Interviewer: The target is orotate phosphoribosyltransferase from Mycobacteriaceae: MKSIVEFSQEADAIPPESLAAGVLRAQLSTLCLRDVEHLRQAAIALIDAAATLDCRHLVAANAAAEPLTTAAALLSNGKLAYSDCRNSSAKKVLVVDAATVTGNVTRSCASYLRENGASWVGAIIFDRVRPDLDGLDDDPGIDYVASLDLTSY

The starting minibinder is: MSLKEEAKELIEEVYENKDKLSEEIISILVSVIIEFIIEIEEDEEDEEDREEFEELKKAIRKLIQ

Here is the predicted structure of the unmutated complex.
């Protein structure tokens, strides 16, 4: 597995505004969640966000989001339930994503959840790499979107 | 930008930059593209879209030869 430093150096070899550069940075953010302390802090922030939104059901947008979603459910001591996108019929759900460039995975998960009964779909994303590009703040299928703010911890 | 457009653009960018990128980075980007293609195929059943994505898969395979 390539180190974070090597990964960052090679990402600098391509135009920073390109989609590929963004995807590589999203992969780097996902790797940062492999660190237990970063994962714990992100999970605590996710629990706090879910409590503020009065939402008890987390849905991992994809496999990359599963560690964060699982960690939050575990650390919540059973206050939060979780599933993947294809196994939820909850009415009020919070989609969890590790990192996004275009918002497409988040949006696809939200659309699937609405088709299966959700009436409120929020999204919490550890790293919104290109919030100028992802369009999630204006998506009618997403009732709330935020990235995790770890600077307060 | 749709997921199809994202996949197509990412493929084009990999081709444009492959001489600057290590095989390991190309492999990572290809893996992401493949995940997008799988998601699209699960949601799309139109024959025209399927043919288009088979051509994209061929392009990806050439990158990793």
């Amino acid at each position: 597995m390539k180190s974070i430093v090597e990964f960052s150096q090679e990402a600098d070899a391509i135009p920073p505004e390109s989609l590929a550069a963004g995807v590589l940075r999203a992969q780097l953010s996902t790797l940062c969640l492999r660190d237990v302390e970063h994962l714990r802090q992100a999970a605590i922030a996710l629990i706090d966000a879910a409590a503020t939104l009065d939402c008890r059901h987390l849905v991992a947008a994809n496999a990359a989001a599963e560690p964060l979603t699982t960690a939050a459910a575990l650390l919540s001591n059973g206050k939060l339930a979780y599933s993947d996108c294809r196994n939820s019929s909850a009415k009020k759900v919070l989609v969890v994503d590790a990192a996004t460039v275009t918002g497409n995975v988040t949006r696809s998960c939200a659309s699937y959840l609405r088709e299966n009964g959700a009436s409120w779909v929020g999204a919490i994303i550890f790293d919104r790499v290109r919030p100028d590009l992802d369009g999630l703040d204006d998506d009618p299928g997403i009732d709330y979107v935020a990235s995790l703010d770890l600077t307060s911890y | 930008m749709s997921l199809k457009e994202e996949a197509k653009e990412l493929i084009e960018e990999v081709y444009e930059n492959k001489d600057k990128l290590s095989e390991e980075i190309i492999s990572i980007l290809v893996s992401v593209i493949i995940e997008f293609i799988i998601e699209i195929e699960e949601d799309e059943e139109d024959e025209e879209d399927r043919e288009e994505f088979e051509e994209l898969k061929k392009a990806i395979r050439k990158l990793i030869q």

Designer: Every structure and every change in binding here comes from prediction, not measurement.

Interviewer: What do E13R and N17D do in the binder's first helix?

Designer: Together they are predicted to be very harmful. Binder E13 originally hydrogen-bonds to the backbone of target L19 and A20, while N17 rests against target I14. The mutant cannot be placed reliably. Arginine cannot accept hydrogen bonds as glutamate does, but either mutation could be responsible.

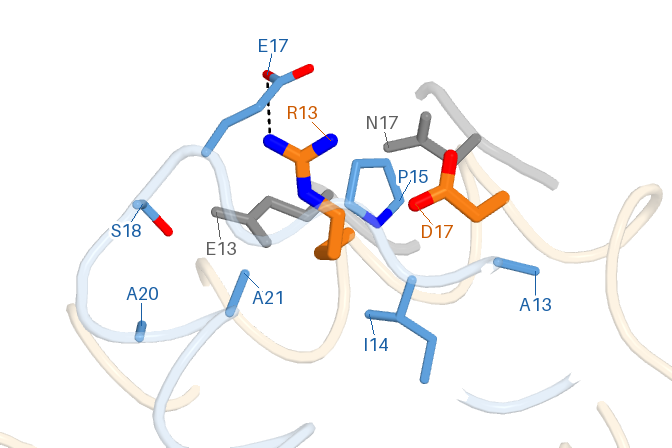
E13R and N17D near target I14, S18 and A20, with old side chains gray, new ones orange and target residues blue. Only one of the repeated predictions is pictured each time, with dashes for its possible hydrogen bonds; the discussion ignores those that don't recur across predictions.

Interviewer: And E6R in the first helix, with E42P in the second?

Designer: That pair is expected to hurt. E6 hydrogen-bonds to target T102 and N104; arginine trades those bonds for one to the target's L133 backbone, and binder S2 lets go of N104. Proline removes E42's salt bridge to target R86 and may strain the helix, so both mutations are suspects.

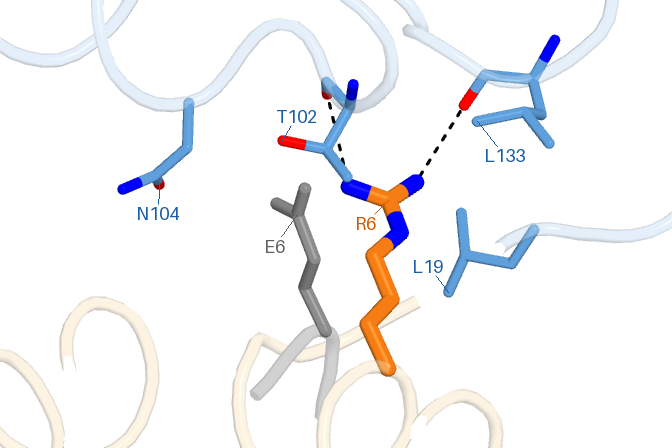
E6R beside target L19, T102, N104 and L133.

Interviewer: What about I25D alone, in the second helix?

Designer: It is expected to hurt badly. The isoleucine lies against target F7, E10 and L24, and with aspartate no dependable binding arrangement emerges. A negative charge probably sits poorly between two hydrophobic side chains and a glutamate.

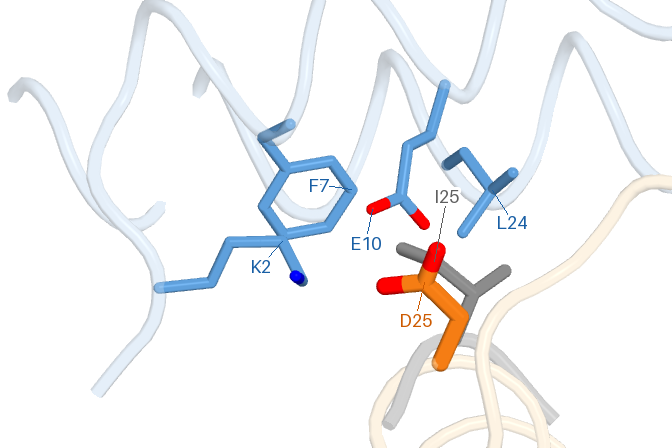
I25D laid onto the earlier design's pose, near target F7, E10 and L24.

Interviewer: How does N17Y fare?

Designer: It is predicted to be helpful, and this design becomes the reference for comparison. Asparagine reaches only target I14, whereas tyrosine also covers P15, plausibly because aromatic rings sit well against proline. Binder S22 and E24 also gain hydrogen bonds to target E10 and K2, respectively.

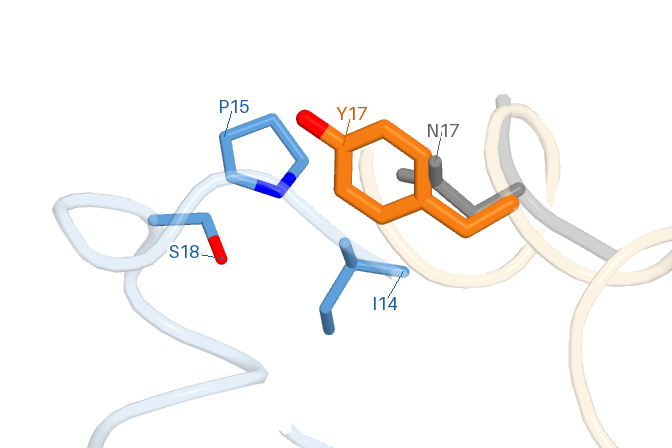
N17Y with target I14, P15 and S18.

Interviewer: What happens with L3N and Y17N, at opposite ends of the first helix?

Designer: The combination is predicted to be strongly harmful. Binder L3 leans on target N104, which asparagine only grazes. Reverting Y17 gives up target I14 and most of the contact with P15. Binder I25 and I28 also lose touch with target K2 and Q27, respectively, suggesting a wider loosening.

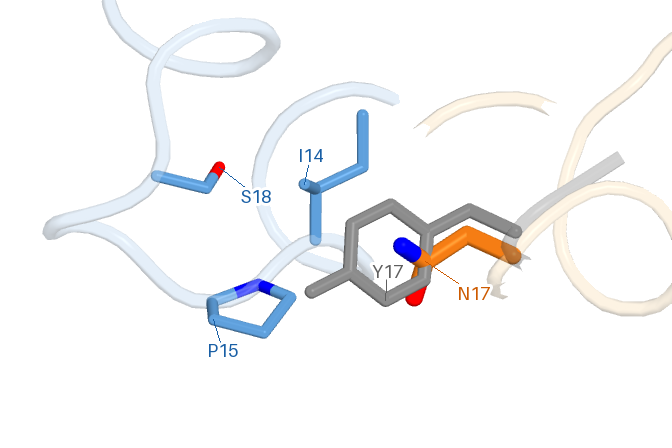
Y17N with target I14, P15 and S18.

Interviewer: And I28V, in the second helix?

Designer: It is predicted to be harmless, but brings no gain and is not kept. Valine meets target F7 and Q27 as isoleucine does, so the extra carbon seems dispensable.

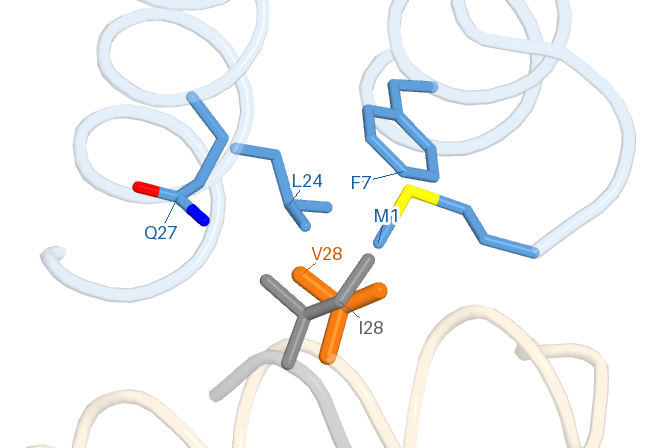
I28V near target F7, L24 and Q27.

Interviewer: What does L21F do in the loop between those helices?

Designer: It is expected to hurt. Leucine touches target E10 and I14; phenylalanine keeps I14 but exchanges E10 for L24. The ring might crowd binder I25, which also lies on L24, though the contacts alone do not explain the loss.

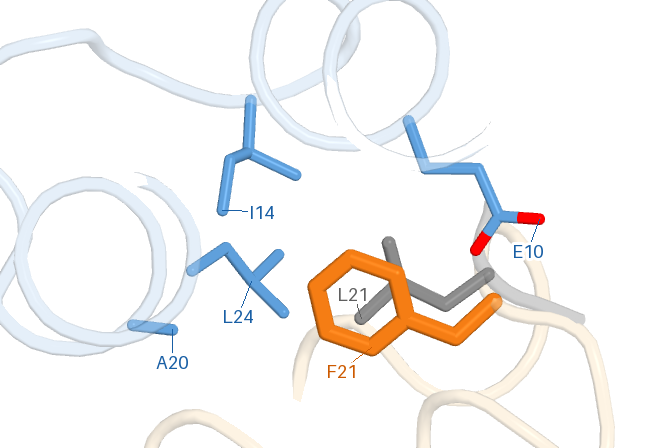
L21F among target E10, I14, A20 and L24.

Interviewer: How about K20N with S22R, around the same loop?

Designer: They are predicted to be very harmful. Binder S22 hydrogen-bonds to target E10 through both side chain and backbone, while K20 brushes target A13 and I14. The mutant docks differently, with R22 against target M1 and N20 just reaching it. Losing the serine's bonds may unseat the loop, but neither mutation is tested alone.

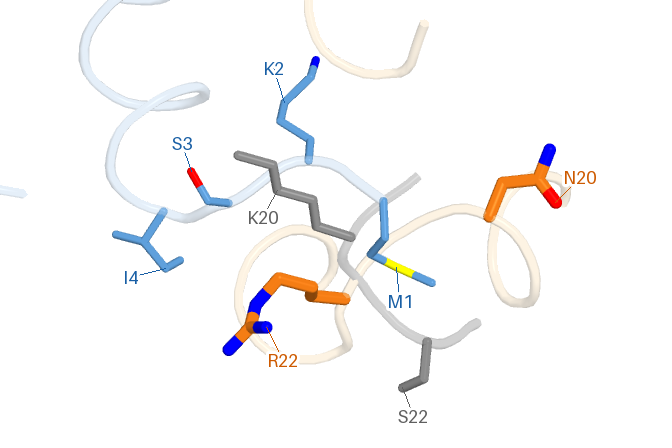
S22R and K20N near target M1, K2, S3 and I4, with the old binder laid onto the new pose.

Interviewer: What about E9I in the first helix, together with I25S?

Designer: This design is expected to help, and becomes the reference. Position 9 stays against target L19, now with a hydrophobic side chain that should suit leucine. S25 gives up isoleucine's contacts with target K2 and F7, keeps L24 and hydrogen-bonds to E10, while binder E24 picks up target M1 and F7. Either mutation could supply the gain, but aspartate's trouble at 25 now looks more like charge than size.

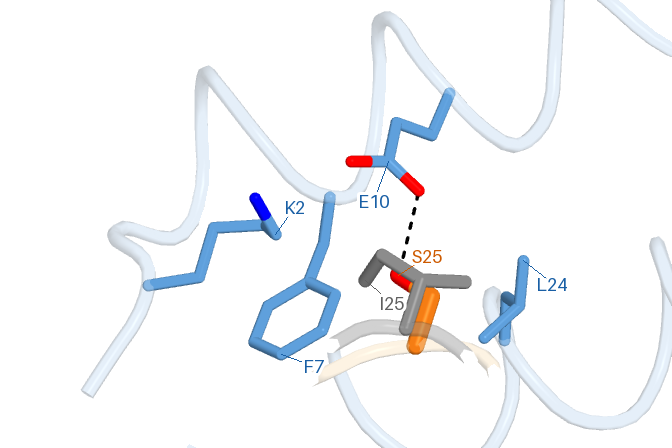
I25S with target K2, F7, E10 and L24.

Interviewer: And M1F at the binder's tip, with L10Y in the first helix?

Designer: They are predicted to be harmful. Phenylalanine swaps methionine's contact with target L19 for L133. Binder L10 sits on target L19, A20 and V23, and tyrosine loses A20. Binder S25 and L29 also leave target L24, so the added bulk may be pushing the surfaces apart.

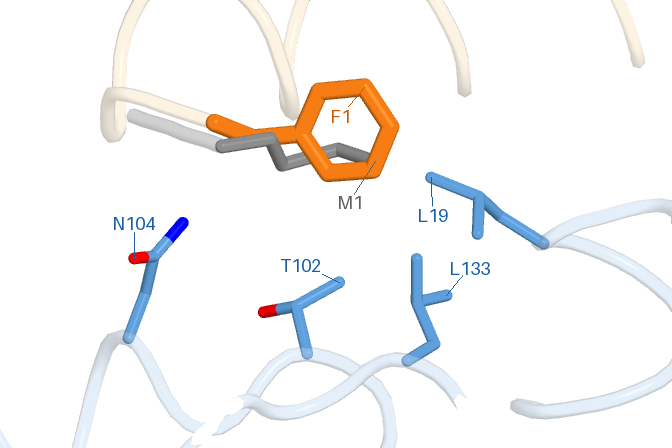
M1F near target L19, T102, N104 and L133.

Interviewer: What comes of L10K with L21F?

Designer: The pair is expected to hurt severely. In the reference, L21 only skims the target, while L10 occupies that hydrophobic patch. The mutant has no trustworthy placement. Burying lysine's charge is a likely cause, although this design does not isolate it.

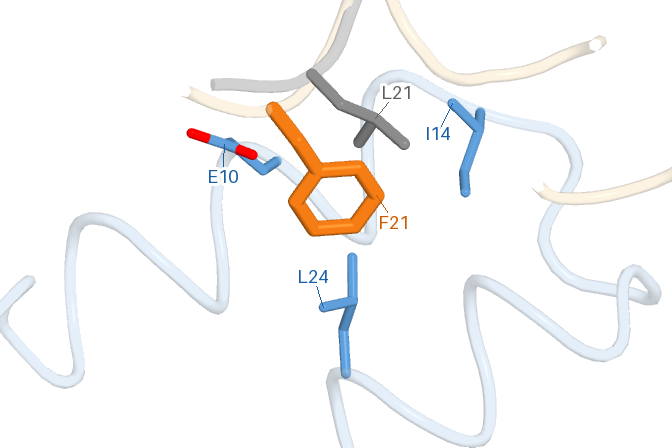
L21F laid onto the earlier design's pose, beside target E10, I14 and L24.

Interviewer: How do E39I in the second helix and F53L in the third fare?

Designer: They are predicted to be helpful, and both enter the reference. E39's hydrogen bond to target S108 gives way to light contact with V105 and S108, and neither residue at 53 steadily touches the target. However, binder E35 gains a hydrogen bond to target N62, and F36 settles on V105. The benefit may come indirectly, through a shift in the helices.

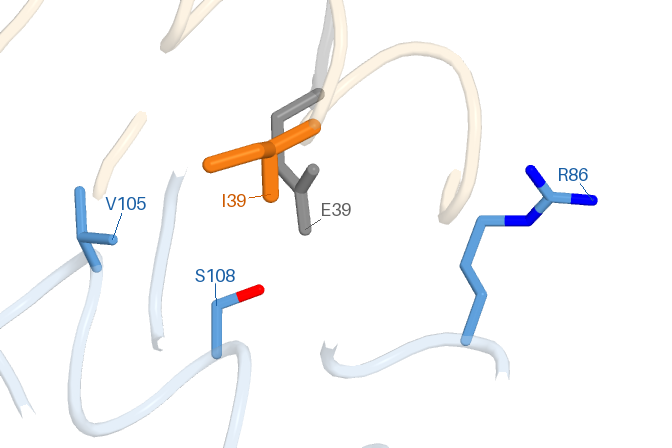
E39I near target R86, V105 and S108.

Interviewer: What about L21F with V32Q, a second-helix mutation?

Designer: Together they are predicted to be harmless, and the reference stays. Glutamine retains valine's contact with target V23. Phenylalanine meets target I14 and L24 more fully than leucine does, and binder L29 gains L24 as S25 loses it, perhaps an even trade.

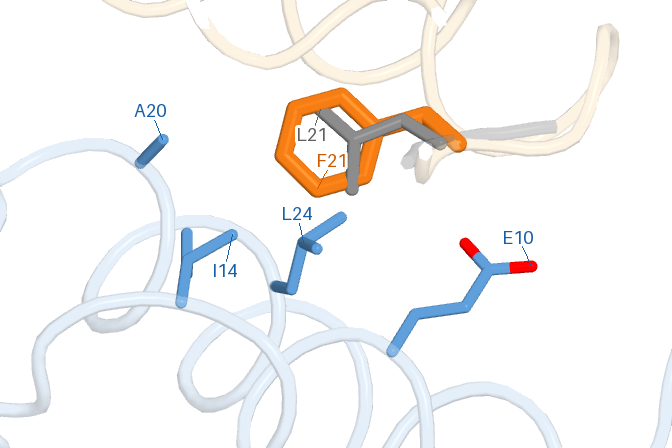
L21F beside target E10, I14, A20 and L24.

Interviewer: And L3D with E13Q?

Designer: They are expected to hurt greatly. Yet D3 adds a hydrogen bond to target N104, and Q13 keeps the bonds to the target's L19 and A20 backbone. Position 13 stops packing against L19, and binder L10 loses A20, but that hardly explains so large a drop.

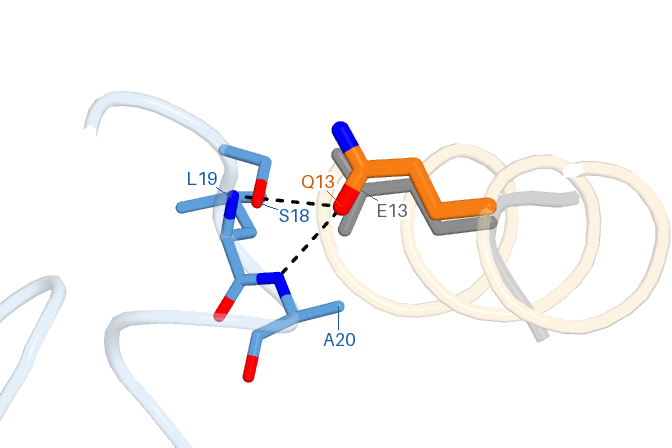
E13Q with target S18, L19 and A20.

Interviewer: What do L10V and E13T do?

Designer: They are predicted to be harmless, and are not carried forward. Valine keeps target L19 and A20 but loses V23. Threonine touches only A20, without glutamate's hydrogen bonds, so those appear dispensable here. A new backbone bond between binder K20 and target A13 may compensate.

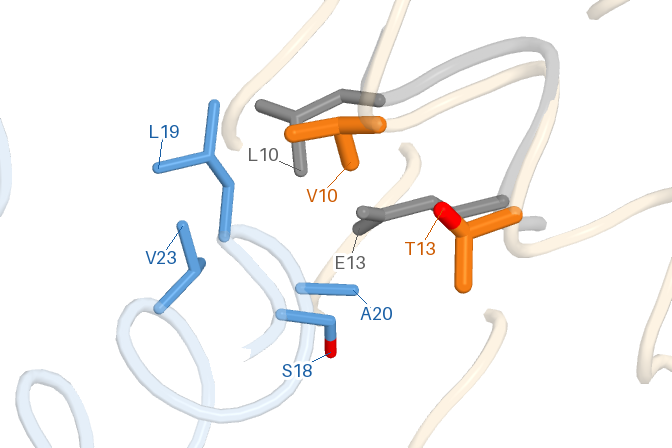
L10V and E13T near target S18, L19, A20 and V23.

Interviewer: How does L21F behave alone on this reference?

Designer: Here it is predicted to be harmless, leaving the reference unchanged. The ring firms up leucine's faint contacts with target I14 and L24, while binder S25 loses L24. The same mutation is expected to hurt alongside I25, so the smaller serine may leave it room, though the references also differ elsewhere.

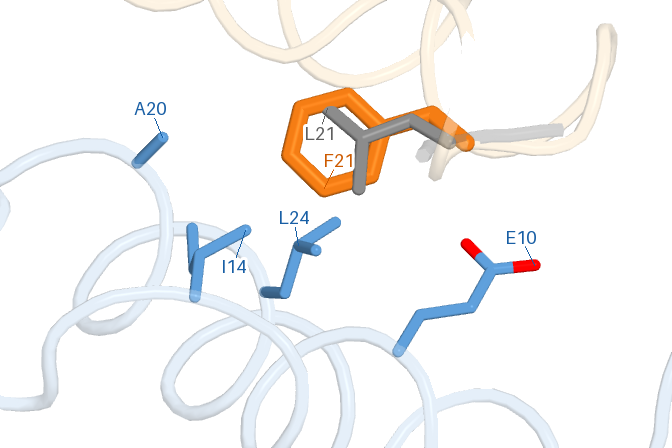
L21F with target E10, I14, A20 and L24.

Interviewer: Which design comes out best?

Designer: The one carrying E9I, N17Y, I25S, E39I and F53L, which together are expected to help greatly over the start: MSLKEEAKILIEEVYEYKDKLSEESISILVSVIIEFIIIIEEDEEDEEDREELEELKKAIRKLIQ

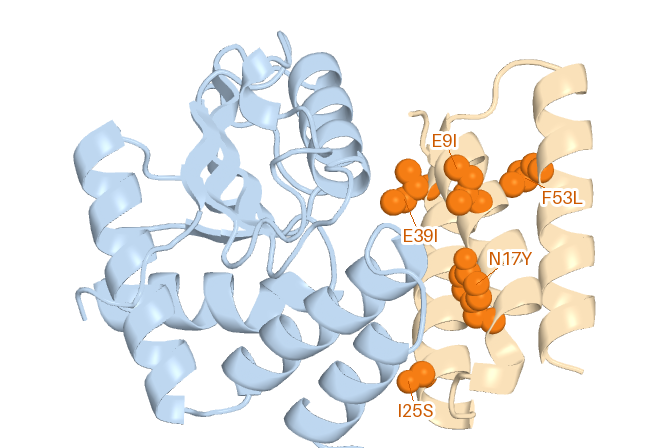
The final complex, with the target pale blue, the binder pale orange and side chains that differ from the start as orange spheres.

Interviewer: So what does this target want from a binder?

Designer: The predictions favor aliphatic side chains at binder 9, 10 and 29 over target L19, A20 and V23, isoleucine or valine at 28 against target F7, and tyrosine at 17 over target I14 and P15. Binder F36 extends this hydrophobic surface to target V105.

Around it they favor polar partners: binder E6 for target T102 and N104, serines at 22 and 25 for target E10, E24 for the target's K2 backbone, and E35 for target N62. Position 13 takes glutamate, or threonine alongside V10.

They disfavor aspartate at 25, and phenylalanine at 21 offers no gain. With less certainty, since these mutations come in pairs, they also argue against polar replacements for binder L3, lysine or tyrosine at 10, arginine at 6, 13 or 22, and proline at 42.